Scientist: The target is a bacterial CatB-related O-acetyltransferase: MVFYKPYIYFKYKAKVSASAVLSRSTFLSENCTIHSKVVVANSSIGYGTYIGQKSKLANTHVGAYCSIANNVEVLPYTHPSSTFVSTHPAFFSVLKQAGFTYTTQQLFNEELFFDREKKIHLKIGNDVWIGTNVLIMGGIEIGDGAIIAAGSVVTKNVKAFDIVGGVPAKVINSRFNAEQIELLNKIQWWNRSPEWIKQNSELFKDIQVFEKAIEKSHPIV

The starting minibinder is: MVMDVRVGANVFFDEKTGTYTVAFRATFIDENGKELIKEEDFENLSEEEVKKIEEFVKKYRWKDIEDPEEYEKIKKEVLDEFDKLIEELEKR

A model of the two together, with the target as the first chain:
């Protein structure tokens, strides 16, 4: 894995801390911000997303306008909890996590994928807020507009616009009612140009105002 | 329905070789919200070669498109120019 120095990114309006570590295959969109001691490997980071200090993401696709706080980590590996006599990887893995192994064959699917073909552990949608000290298991998707409360351990998919929290994280509430969510999923404002979003930014302060303005501009037939 | 075509690139300088690597991406979002991504990495590039990629990115940075016929036209333009860029950079 090859990592690049952050100053190269200034040409494309991404802000990358000098102490951040990025892999060669990581893609940063415009106006994203990578804070100090963040590690991002084999990942894609969408427009306007920021990642707070010391967070570690690998094989993770992150959409636009996400707020990822400090000490957020993706946990893509698991161990057998039954059938195998031991939980130690020397008995099922060729990866030598402990510096050695007793097997020449991979006997257990220890890696949790959201998309195994593309080797993606975690998909995070757009407009997602992830609080400080959140741990996220691999093999899941966090839907557009979701909120993950600080200190949570996320073990299952999170629906668009749900608010979840706890260990393990459970649904606390939803940001909006069903009609509002349907509209936001249809309009997908995060896919509009930054110029359009800036020009319409005053509408974003109240979902009811936003609804009215969008229905007038894009009438539903 | 709003469709989208956008092109982006990340530019990396390798001090040991004195050359650039560019991670390139074109994203297409159709009328159903379905995403198609085209990716290419260009290695051992000169500064002039990076500027060619930067001009391409600047031309197609963001396109808010409401007409499906316009979307397909612009998508074809981007893909055709992308293929030409690959050919030019591989001939060096």
């Amino acid at each position: 894995m090859v990592f690049y120095k952050p100053y190269i990114y200034f040409k494309y309006k991404a802000k990358v801390s000098a102490s951040a570590v990025l892999s060669r295959s990581t893609f940063l969109s415009e106006n994203c911000t990578i804070h100090s001691k963040v590690v991002v490997a084999n990942s894609s980071i969408g427009y306007g997303t920021y990642i707070g200090q010391k967070s570690k993401l690998a094989n993770t696709h992150v959409g636009a306008y996400c707020s990822i706080a400090n000490n957020v980590e993706v946990l893509p590996y698991t161990h057998p909890s039954s059938t195998f006599v031991s939980t130690h990887p020397a008995f099922f893995s060729v990866l030598k996590q402990a510096g050695f192994t007793y097997t020449t064959q991979q006997l257990f699917n220890e890696e949790l994928f959201f998309d195994r073909e593309k080797k993606i552990h975690l998909k995070i949608g757009n407009d997602v807020w992830i609080g400080t000290n959140v741990l996220i298991m691999g093999g899941i998707e966090i839907g557009d507009g979701a909120i993950i409360a600080a200190g949570s351990v996320v073990t299952k998919n999170v629906k668009a616009f749900d608010i979840v929290g706890g260990v393990p994280a459970k649904v606390i509430n939803s940001r909006f009612n069903a009609e509002q969510i349907e509209l936001l999923n249809k309009i997908q404002w995060w896919n509009r140009s930054p110029e359009w979003i800036k020009q319409n930014s005053e509408l974003f302060k109240d979902i009811q105002v936003f609804e009215k303005a969008i229905e007038k501009s894009h009438p539903i037939v | 329905m709003v469709m989208d075509v956008r092109v982006g690139a990340n530019v990396f300088f390798d001090e040991k070789t004195g050359t650039y690597t560019v991670a390139f991406r074109a994203t297409f979002i159709d009328e159903n919200g379905k995403e198609l991504i085209k990716e290419e990495d260009f290695e051992n590039l000169s500064e002039e070669e990076v500027k060619k990629i930067e001009e391409f990115v600047k031309k197609y940075r963001w396109k808010d498109i409401e007409d499906p016929e316009e979307y397909e036209k612009i998508k074809k333009e981007v893909l055709d120019e992308f293929d030409k860029l690959i050919e030019e950079l591989e001939k060096r």

Where do they meet?

Colleague: Mostly on target loops, around Tyr9, Phe27 and Asn191 to Ser193, which the binder approaches chiefly with its strands. Nothing here is measured: the structures are computed, and each substitution's effect is inferred from the predicted interface.

Scientist: Take binder arginine 6 to histidine with arginine 25 to methionine. Arg6, on strand 1, grazes target Asn191; Arg25, on strand 2, lies against target Phe27 and hydrogen-bonds to Ser44. Which binds more strongly, this or the start?

Colleague: The start is predicted to, by far, and remains the working design. The variant has no reliable placement. Losing Arg25's contacts may be responsible, but the substitutions aren't separated.

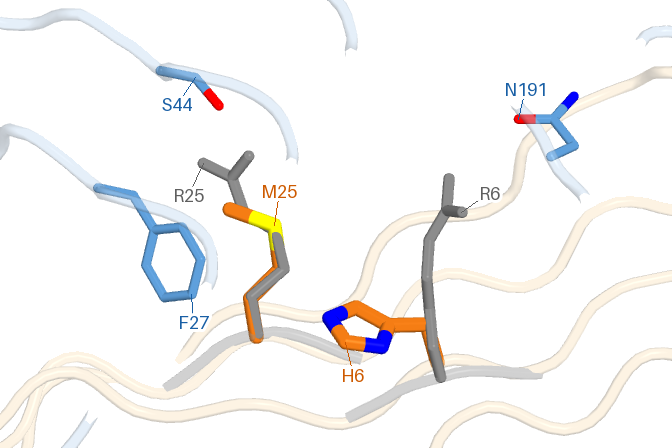
Arginine 6 to histidine and arginine 25 to methionine, overlaid on the earlier pose, with old side chains gray, new ones orange, and target Phe27, Ser44 and Asn191 blue. Throughout, dashed lines are the polar contacts of just the one model drawn; the text follows the consensus of the predictions, so the two can differ.

Scientist: Binder Asp64, on strand 4, hydrogen-bonds to the side chain and backbone of target Ser193. Is aspartate 64 to arginine an upgrade?

Colleague: No, a large predicted downgrade, with no convincing pose. A long, positive side chain probably fits poorly beside target Arg192.

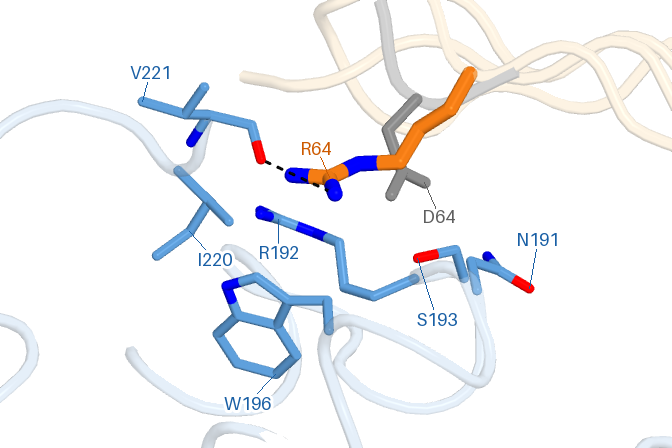
Aspartate 64 to arginine, near target Arg192, Ser193 and Trp196.

Scientist: On strand 1, binder Asp4 brushes target Asn191, and binder Phe12 rests on target Tyr4, Ile8 and Tyr9. Would aspartate 4 to serine with phenylalanine 12 to proline loosen the hold?

Colleague: No, the modelled hold tightens greatly, and this becomes the working design. Pro12 makes no lasting contact, while binder Trp62 gains a hydrogen bond to target Asn191's backbone. This pair alone can't tell us which substitution helps.

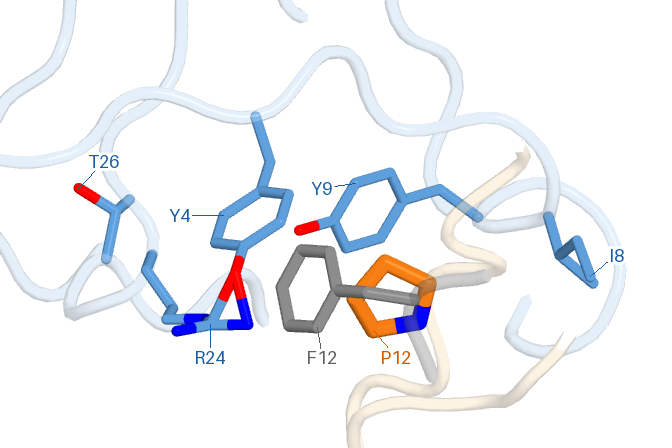
Phenylalanine 12 to proline, near target Tyr4, Ile8 and Tyr9.

Scientist: Binder Asp64 now also forms a salt bridge with target Arg192. How does aspartate 64 to proline rank against the working design?

Colleague: The working design is predicted to bind far more strongly. The variant's placement is uncertain; proline lacks the carboxylate and may distort the strand.

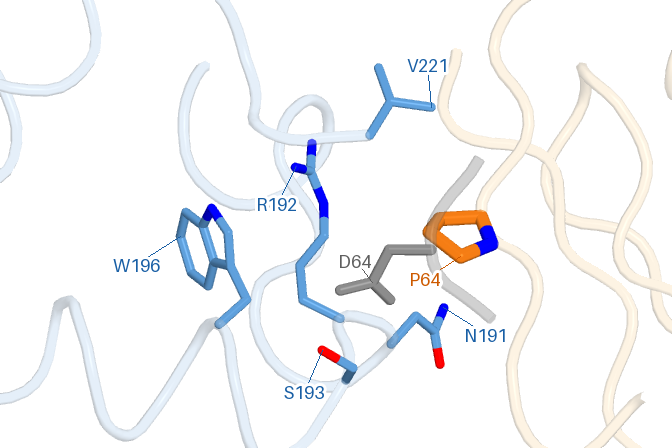
Aspartate 64 to proline, near target Arg192 and Ser193.

Scientist: Is reverting the binder's unengaged proline 12 to phenylalanine an upgrade?

Colleague: Yes, a predicted upgrade, and it carries forward. The ring meets target Tyr4 and Ile8 and probably suits a strand better, though binder Glu54 loses its salt bridge to target Lys11. Only Ser4 now differs from the start, so the earlier gain traces to it, although its faint contact doesn't explain why.

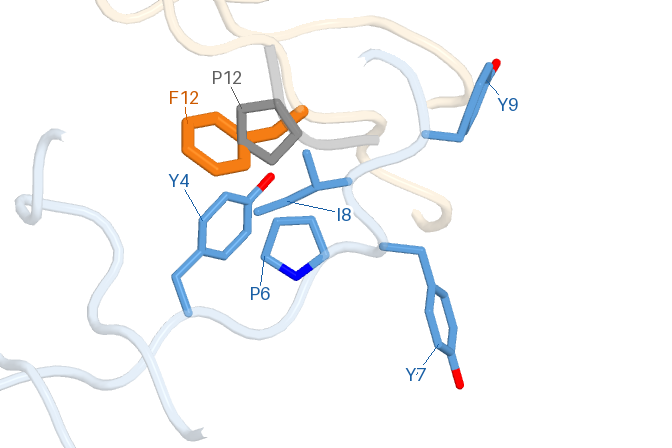
Proline 12 to phenylalanine, near target Tyr4 and Ile8.

Scientist: Binder Trp62, on strand 4, nestles among target Tyr47, Arg192, Ser193 and Pro194, besides bonding to Asn191. Would tryptophan 62 to asparagine loosen the hold?

Colleague: Yes, severely in the prediction, leaving no dependable pose. Asparagine is probably too small and polar to replace the broad indole ring.

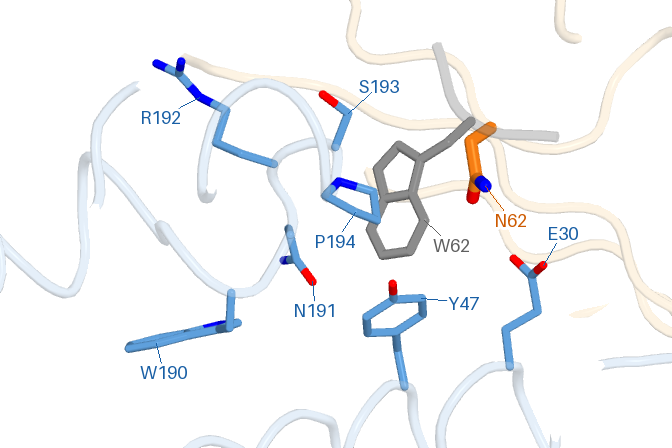
Tryptophan 62 to asparagine, near target Tyr47, Asn191 and Pro194.

Scientist: Binder Tyr20, on strand 2, has no persistent target contact. Which binds more strongly, tyrosine 20 to leucine or the working design?

Colleague: The working design, as computed. Leu20 doesn't engage the target either, and binder Asp14 gains a salt bridge to target Arg24, so the contacts don't explain the decline.

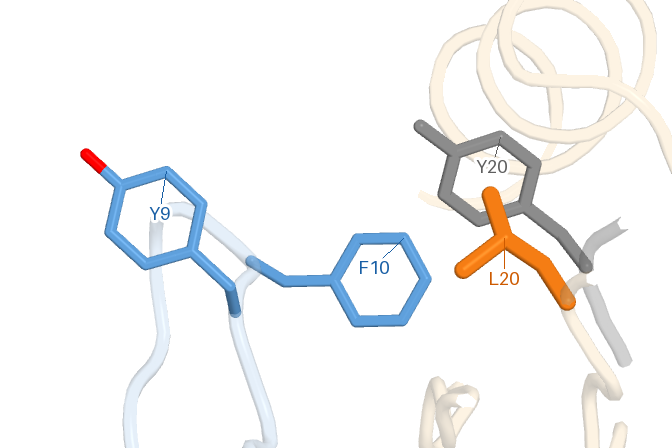
Tyrosine 20 to leucine, with target Tyr9 and Phe10.

Scientist: Binder Gly8, on strand 1, skims target Phe27. Is glycine 8 to tyrosine an upgrade when paired with tryptophan 62 to asparagine, at the contact with target Tyr47 and Pro194?

Colleague: No, a steep predicted downgrade, without a clear pose. Asn62 does that alone, so Tyr8 can't be judged.

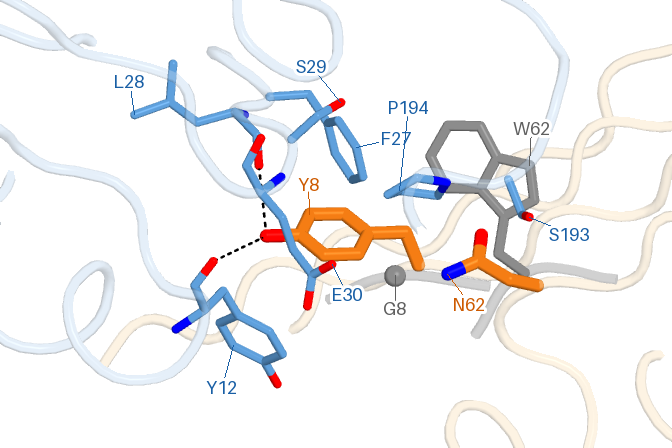
Tryptophan 62 to asparagine and glycine 8 to tyrosine, with target Phe27, Ser193 and Pro194.

Scientist: Back at the binder's contact with target Arg192 and Ser193, would aspartate 64 to glutamine loosen the hold?

Colleague: Yes, it's expected to loosen. Glutamine keeps the Ser193 hydrogen bonds and reaches target Trp196, but the salt bridge goes, as does binder Arg6's hydrogen bond to target Asn191. A short, acidic side chain seems to fit best.

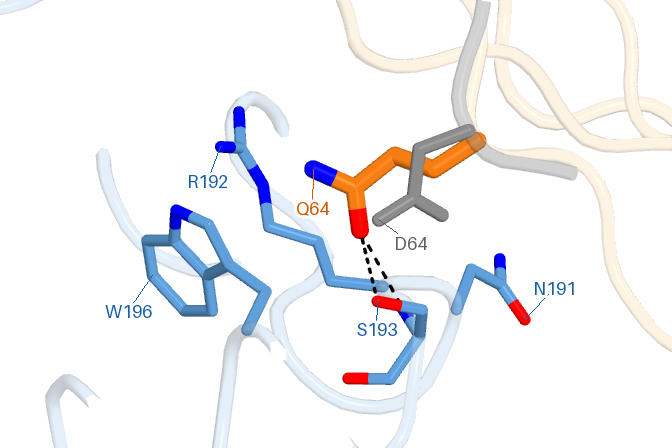
Aspartate 64 to glutamine, near target Arg192, Ser193 and Trp196.

Scientist: Binder Asn10, on strand 1, touches target Phe27 and Leu28 and hydrogen-bonds to Leu28's backbone. Binder Arg61, in a loop, pairs with target Glu30 and Glu195, close to the positive Lys13. Rank asparagine 10 to glycine with arginine 61 to serine against the working design.

Colleague: The working design is far stronger in prediction, and the variant can't be placed with confidence. Losing either set of polar contacts could account for that.

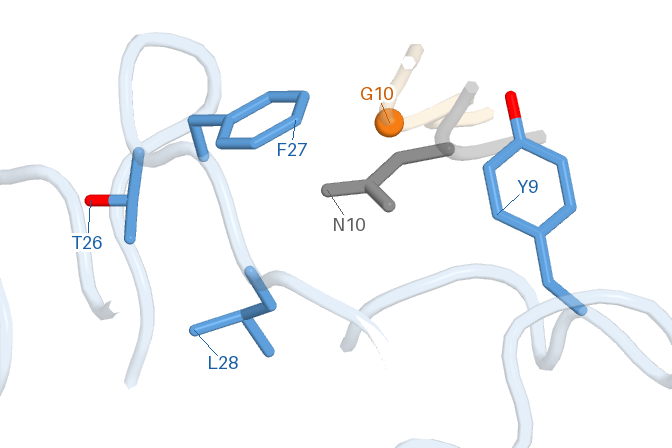
Asparagine 10 to glycine, near target Phe27 and Leu28.

Scientist: Binder Glu35, on strand 3, just reaches target His61. Is glutamate 35 to arginine an upgrade?

Colleague: No, a major computed downgrade. Arg35 hydrogen-bonds to target Asn191, but the binder shifts: its Val2, Arg6 and Arg61 lose their interactions with target Arg192, Asn191 and Glu195, respectively. New packing against target Arg24 apparently can't compensate.

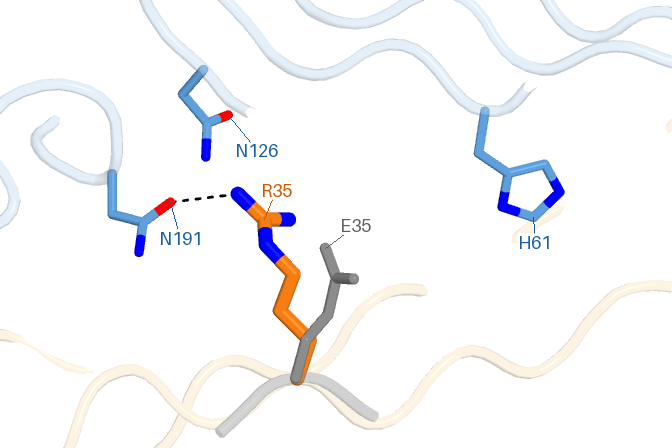
Glutamate 35 to arginine, near target His61 and Asn191.

Scientist: On strand 2, binder Thr21 and Phe24 lightly touch target Tyr4 and Phe27, respectively. Would threonine 21 to serine with phenylalanine 24 to valine loosen the hold?

Colleague: No, it's predicted to tighten, and both join the working design. Ser21 only grazes target Arg24 and Val24 has no stable contact, but binder Phe12 now leans on target Arg24, and binder Ala23 on target Phe27. Smaller side chains may let the sheet settle closer, though neither earns individual credit.

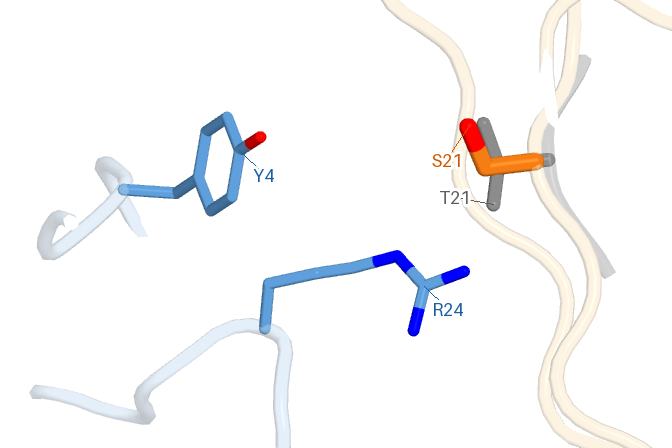
Threonine 21 to serine, near target Tyr4 and Arg24.

Scientist: Binder Asn10 and Asp64 still hydrogen-bond to target Leu28 and Ser193, respectively. How does asparagine 10 to serine with aspartate 64 to leucine rank?

Colleague: Far below the working design in predicted strength. Ser10 preserves asparagine's contacts, whereas Leu64 touches target Arg192 but loses Ser193. That suggests the nonpolar leucine is responsible, without isolating it.

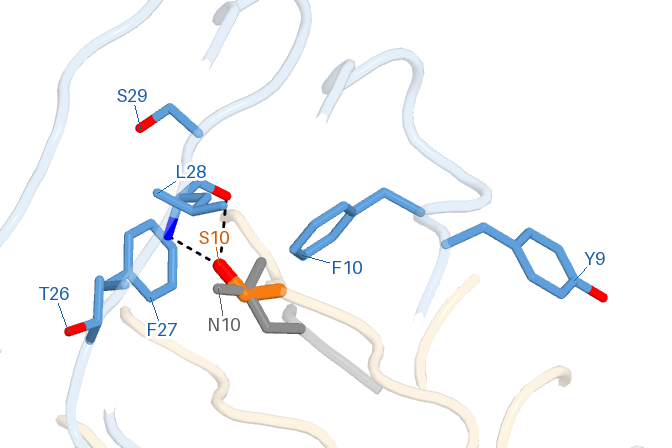
Asparagine 10 to serine, near target Phe27 and Leu28.

Scientist: Binder Arg6 hydrogen-bonds to target Asn191. Is arginine 6 to methionine an upgrade?

Colleague: No, a predicted sideways move, so Arg6 stays. Met6 makes no consistent contact, but binder Ser4 bonds to Asn191's backbone and binder Trp62 presses against that residue, perhaps compensating.

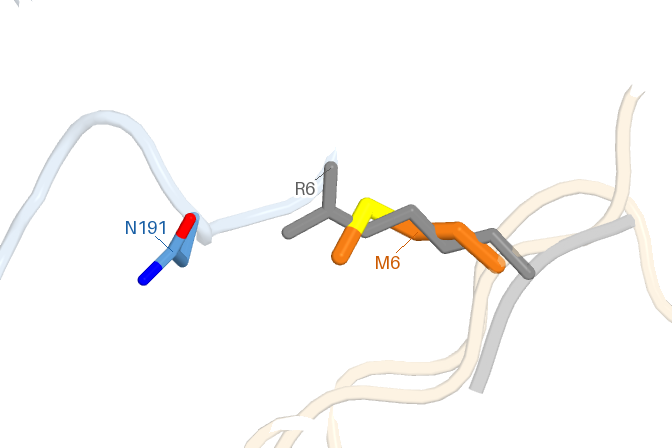
Arginine 6 to methionine, near target Asn191.

Scientist: Binder Ala9, on strand 1, brushes target Phe27. Would alanine 9 to leucine loosen the hold?

Colleague: No, the modelled hold is about unchanged, and Ala9 stays. Leucine reaches target Tyr12, but that packing seems to add little.

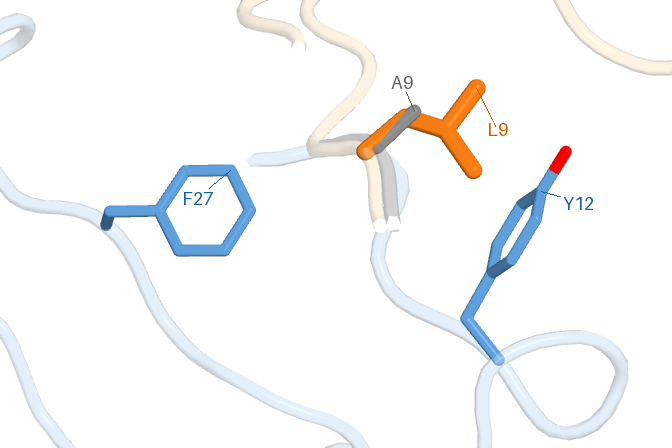
Alanine 9 to leucine, near target Tyr12 and Phe27.

Scientist: Which design ranks best overall?

Colleague: The one with aspartate 4 to serine, threonine 21 to serine and phenylalanine 24 to valine. Its interface is confidently predicted and ranks far above the start: MVMSVRVGANVFFDEKTGTYSVAVRATFIDENGKELIKEEDFENLSEEEVKKIEEFVKKYRWKDIEDPEEYEKIKKEVLDEFDKLIEELEKR

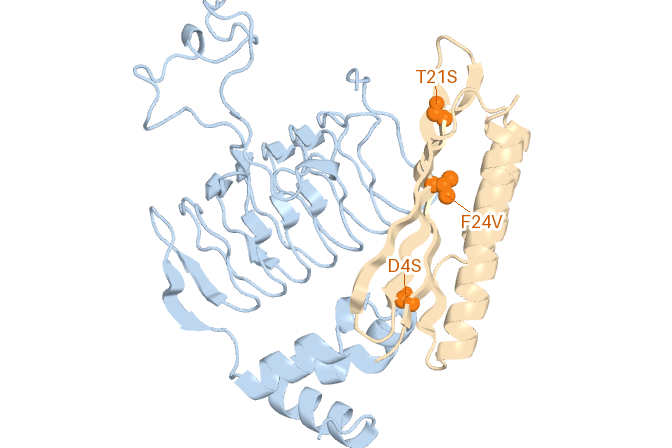
The final complex, with the target pale blue, the binder pale orange and side chains that differ from the start as orange spheres.

Scientist: What does this target want from a binder?

Colleague: The predictions favor a large aromatic, tryptophan, at binder position 62 against target Tyr47 and Pro194, and a short, acidic aspartate at 64, bonding to target Serine 193 beside Arg192. On the binder's strands, they prefer serine to aspartate at 4, phenylalanine to proline at 12, tyrosine to leucine at 20, and the smaller Ser21 and Val24 together.

They also support keeping binder Asn10 for target Leu28's backbone, binder Arg25 for target Phe27 and Ser44, and binder Arg61 for target Glu30 and Glu195, though that evidence comes only from paired substitutions. Binder positions 6 and 9 tolerate methionine and leucine, respectively. Avoid a small polar residue at 62, arginine at 35, and replacing Asp64, especially with arginine or proline.